The target is a PEP-CTERM protein-sorting domain-containing protein from Paludisphaera borealis.

Target sequence: MTRFFRRPTCWVVTISAFVLSFAASSPARAGTILSDNLTATTGGTETAVADSWLTAGFGTDGASYTLTSITLLLQRDSISGQVELDVYNDGGLQPDAFAGALSLAGAVSTTLSETTFTTAGLALAADSNYWVVLKAVTGQFAWAWANDASGVGVGFQHTWGSSDDAGSSWFTFDSYPLQMSVTAATAAVPEPSSLIPFALGSGVVLIHYARRSSASTSSRIV

Starting nanobody: QVQLQESGGGLVQAGSSLRLACAATGSIFIFDTMGWYRQAPGKQRGMVAIINSDGKAIYADSVKGRFTISRDNAKNTVYLQMNSLKPEDTATYYCHAPLFGGGGTFGSGARYWGQGTQVTVSS

All structures and outcomes here come from computation, not from binding measurements.

The first step changes the nanobody's Ser53 to Thr in CDR2 and Gly107 to Ser in CDR3 (numbering is sequential along each chain). The variant ranks worse, so the starting design remains the parent sequence, on which the next substitution is made. Ser53 hydrogen-bonds to target Asp174 through both backbone and side chain, while Gly107 only grazes target Glu46. Threonine's extra methyl may crowd Asp174, but the variant cannot be placed reliably, and neither substitution can be blamed alone.

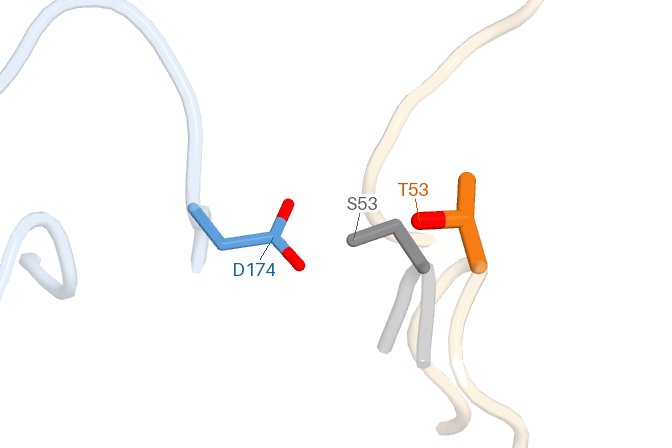
Ser53 to Thr beside target Asp174, with the old side chain gray, the new one orange and target residues blue. Each close-up shows one of several predicted models, with close polar atoms joined by dashes; the text goes by what most predictions agree on, which may be fewer bonds.

Changing Phe100 to Val in CDR3 gives a poorer predicted binder. In the parent sequence, the phenyl ring rests against target Tyr176. The valine variant has no dependable pose, so contacts cannot show what it loses.

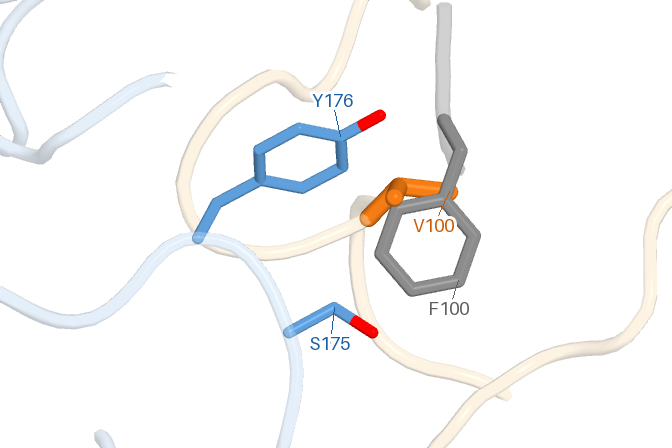
Phe100 to Val, near target Ser175 and Tyr176.

Next come Phe106 to Lys and Gly107 to Arg, both in CDR3. The pair is predicted to bind better and enters the parent sequence. Phe106 lay against target Glu46, Trp145, Trp160 and Tyr176, with a backbone hydrogen bond to Glu46. Lys106 makes no lasting contact, but Arg107 takes over that patch, adding a salt bridge to Glu46 and a hydrogen bond to the Tyr176 backbone. Arginine's flat, positive end plausibly suits an acid surrounded by aromatic rings, although its contribution is not isolated.

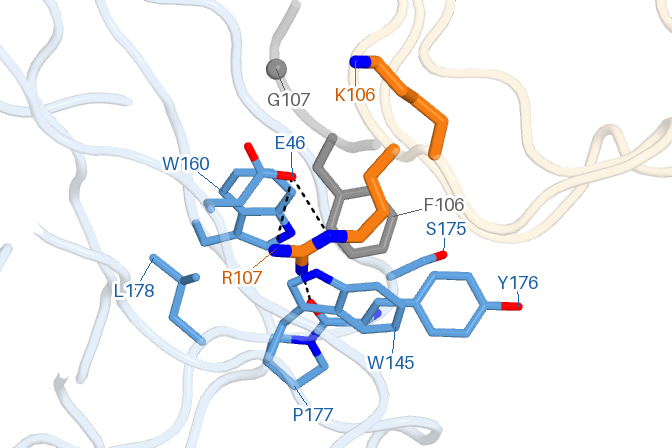
Gly107 to Arg and Phe106 to Lys, with target Glu46, Trp145, Trp160 and Tyr176.

Substituting Phe100 to Lys brings a large predicted loss. The ring now contacts target Ser175 and Tyr176, whereas the variant yields no trustworthy complex. Another positive charge in a loop already carrying Lys106 and Arg107 may be unfavorable.

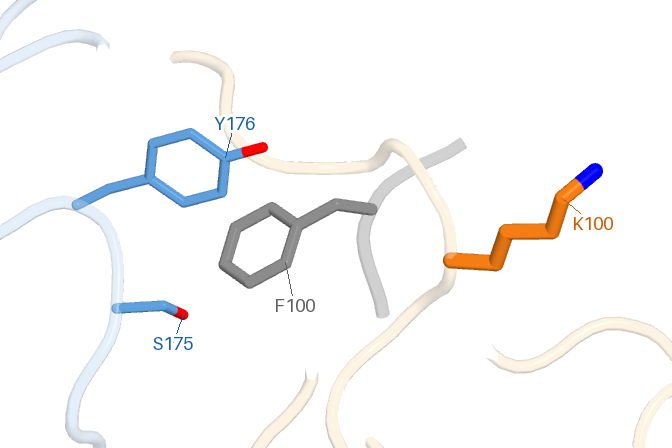
Phe100 to Lys, beside target Ser175 and Tyr176.

Further along CDR3, Arg111 to His ranks better and is carried forward. The arginine has no consistent partner on the target, while histidine settles against target Phe171 and Phe173. A compact, mostly neutral ring probably matches this aromatic face of a strand better than a long, charged chain does.

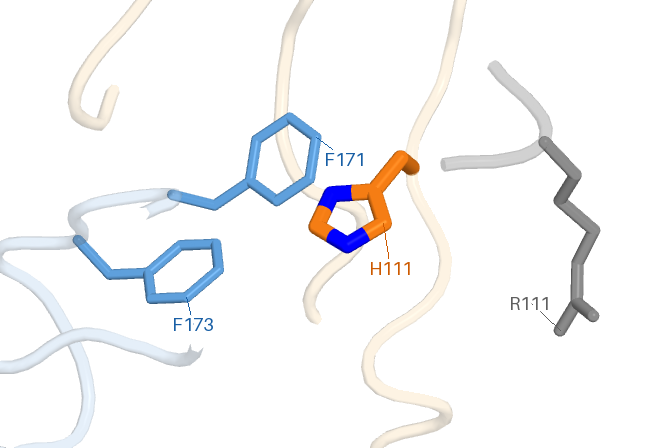
Arg111 to His, with target Phe171 and Phe173.

At the same position, His111 to Glu is predicted to bind worse, so histidine stays. Glutamate loses target Phe173 and only brushes Phe171. This supports the inference that these phenylalanines prefer a ring to a charged neighbor of either sign.

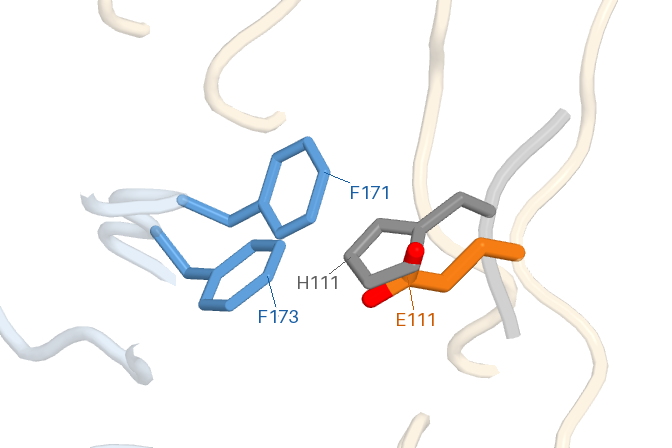
His111 to Glu, with target Phe171 and Phe173.

In CDR2, Ile50 to Ser makes a poorer predicted binder. Isoleucine sits against Leu93 in a target loop, a hydrophobic contact that the small, polar serine does not maintain. The hydrogen bond from binder Lys56 to the backbone of target Gly92 also disappears, suggesting that Ile50 helps seat CDR2 against this loop.

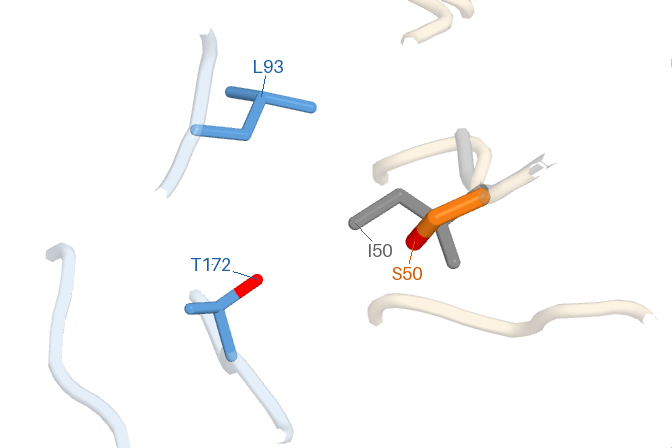
Ile50 to Ser, near target Leu93 and Thr172.

The next step combines Phe100 to Asn with Gly104 to Tyr in CDR3, and ranks far worse. In the current parent sequence, Phe100 touches target Trp160, Phe173, Ser175 and Tyr176, and Gly104 skims target Trp145. Neither replacement holds a contact, and the nanobody shifts on the target. Lost ring packing, added bulk at a flexible glycine, or both could be responsible.

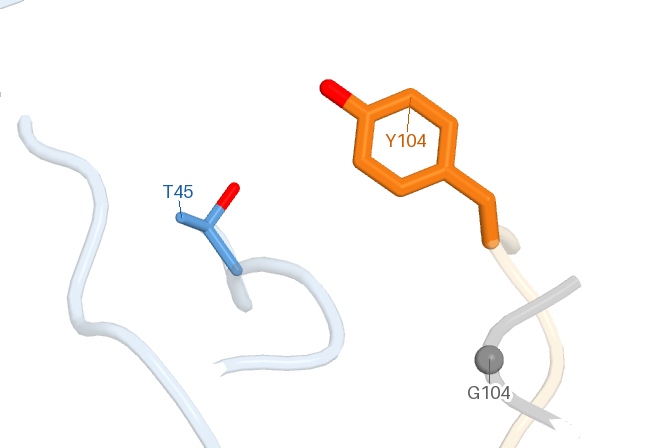
Gly104 to Tyr, shown with target Thr45.

With Lys56 to Leu in CDR2, the nanobody is predicted to bind far worse. Both side chains lie against target Leu93, but leucine cannot reproduce lysine's hydrogen bond to the backbone of target Gly92. That may contribute, though it does not readily explain so large a drop. A hydrophobic neighbor on the target is no guarantee that a more hydrophobic side chain will help.

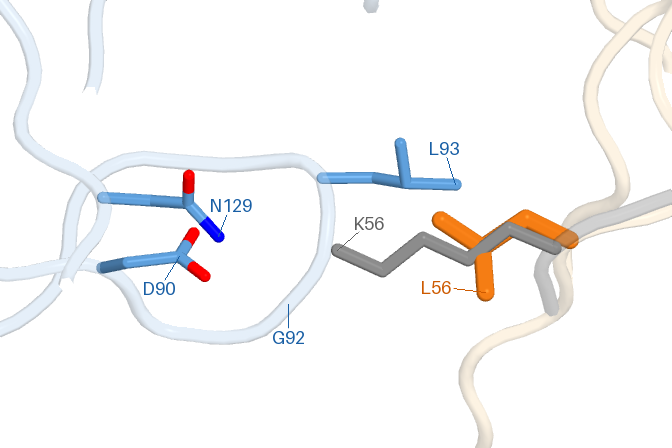
Lys56 to Leu, with target Asp90, Gly92, Leu93 and Asn129.

Pairing Asp32 to Glu in CDR1 with Ser53 to Gly in CDR2 produces a predicted loss. Asp32 fits against target Phe173, Asp174 and Ser175, hydrogen-bonding to the backbone of Asp174 and Ser175 and to the Ser175 side chain. The longer glutamate keeps the side-chain bond but loses those to the backbone, while remaining near the like charge of Asp174. Gly53 retains its backbone bond to Asp174 but has no hydroxyl to offer. Either substitution could weaken this polar network.

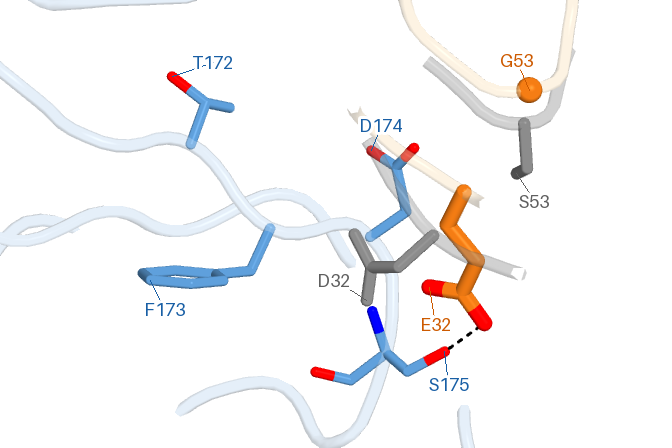
Asp32 to Glu and Ser53 to Gly, along target Thr172 through Ser175.

Asn52 to Leu in CDR2, together with Pro98 to Lys and Arg107 to Gly in CDR3, gives a much poorer predicted binder. In the parent sequence, Asn52 meets target Leu93, Pro98 rests on target Phe173, and Arg107 forms a salt bridge with target Glu46. Glycine cannot make that bridge, and lysine may bring a charge to an aromatic surface. With no reliable structure for the variant, the cause remains open.

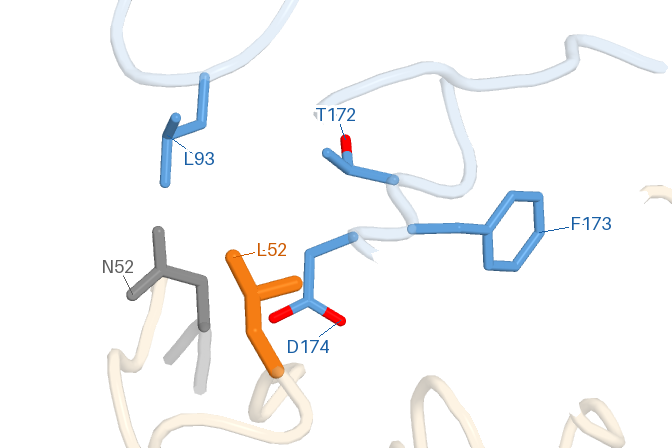
Asn52 to Leu, with target Leu93, Thr172, Phe173 and Asp174.

On its own, Ser53 to Arg ranks far worse. The backbone hydrogen bond to target Asp174 survives, but the side-chain bond goes and the nanobody moves. Binder Thr33 also loses its backbone bond to Asp174, and binder Phe100 leaves target Phe173. Although arginine offers an opposite charge to the aspartate, this site appears to favor serine's small size and well-placed hydroxyl, consistent with the threonine and glycine variants.

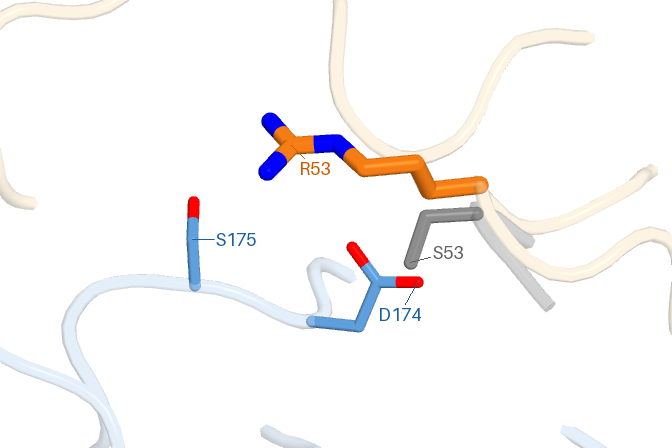
Ser53 to Arg, beside target Asp174 and Ser175.

A step changing Asp32 to Thr results in a large predicted loss. No convincing pose emerges to compare with aspartate's hydrogen bonds to target Asp174 and Ser175. Taken with the glutamate variant, this suggests that aspartate's reach and geometry matter enough to outweigh the nearby negative charge.

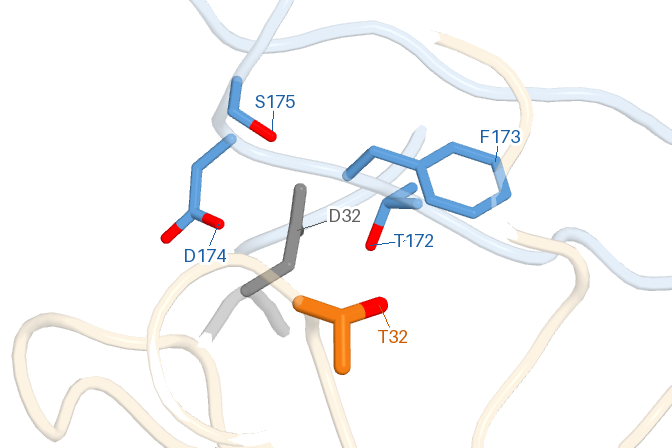
Asp32 to Thr, along target Thr172 through Ser175.

Back in CDR3, Gly104 to Asn is predicted to bind worse. Glycine has only a glancing contact with target Trp145, and asparagine has no stable one, so contacts explain little. The loop may need a backbone shape that glycine adopts easily, which would also fit the earlier tyrosine variant.

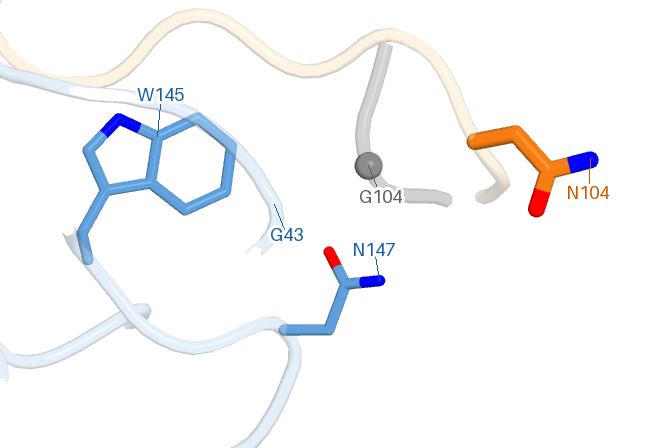
Gly104 to Asn, near target Gly43, Trp145 and Asn147.

Changing Asn52 to Tyr makes a far poorer predicted binder. Asparagine contacts target Leu93, while the variant's position on the target is uncertain. As with leucine here, a larger, more hydrophobic side chain may fit badly next to the hydrogen bonds made by binder Ser53.

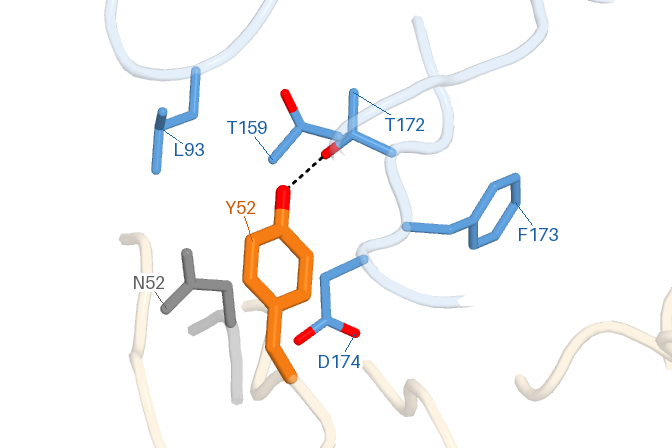
Asn52 to Tyr, with target Leu93, Thr159 and Thr172 through Asp174.

Ala57 to Leu and Ile58 to Leu in CDR2 are combined with Phe100 to Gln in CDR3. This variant ranks better and becomes the parent sequence. Leu57 lightly touches target Leu93, where alanine had no regular contact, and Leu58 covers target Gly92, Leu93 and Gln94 as isoleucine did. Gln100 gives up the ring's broad packing and only grazes target Ser175 and Tyr176.

Elsewhere, binder Asn52 now meets target Asp174, and binder Asp54 gains a hydrogen bond to target His158 while approaching the like charge of Asp174. Binder Lys56 loses its bond to target Gly92. A subtle resettling of CDR2 may outweigh the losses, but no substitution can take sole credit. In this setting, neither the Phe100 ring nor the Lys56 hydrogen bond is indispensable.

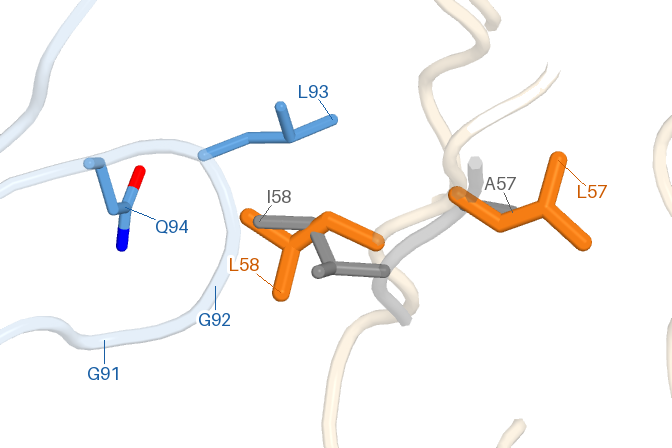
Ile58 to Leu and Ala57 to Leu, beside target Gly91 through Gln94.

This variant is the best overall, with a confidently modelled interface, and is predicted to bind far better than the start. It carries Ala57 to Leu, Ile58 to Leu, Phe100 to Gln, Phe106 to Lys, Gly107 to Arg and Arg111 to His.

Final nanobody: QVQLQESGGGLVQAGSSLRLACAATGSIFIFDTMGWYRQAPGKQRGMVAIINSDGKLLYADSVKGRFTISRDNAKNTVYLQMNSLKPEDTATYYCHAPLQGGGGTKRSGAHYWGQGTQVTVSS

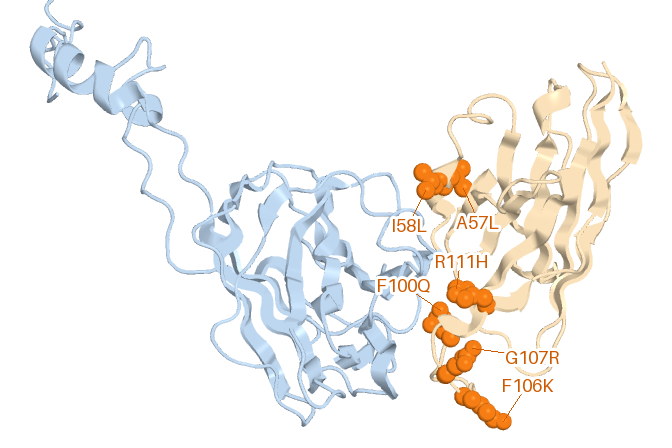
The final complex, with the target pale blue, the nanobody pale orange and side chains that differ from the start as orange spheres.

The predictions favor a binder that covers target Phe171 and Phe173 with rings, supplied here by Tyr37, His96, Pro98, His111 and Trp113. Around target Asp174 and Ser175, they favor short polar side chains: Asp32, Thr33 and Ser53 provide hydrogen bonds, with Asn52 alongside and Asp54 reaching target His158. The target's Leu93 loop is best matched by aliphatic residues at binder positions 50 and 58, with lysine kept at 56.

In CDR3, the predictions favor Lys106 and Arg107 as a pair, although the salt bridge to target Glu46 is not among the final interface's contacts. Binder position 100 depends on context: valine and lysine each rank worse than phenylalanine, while glutamine is accommodated alongside the CDR2 leucines. On the binder, the predictions argue against added bulk at 52, 53 or 104, replacing Asp32, a small polar residue at 50, leucine at 56, and a charged side chain at 111.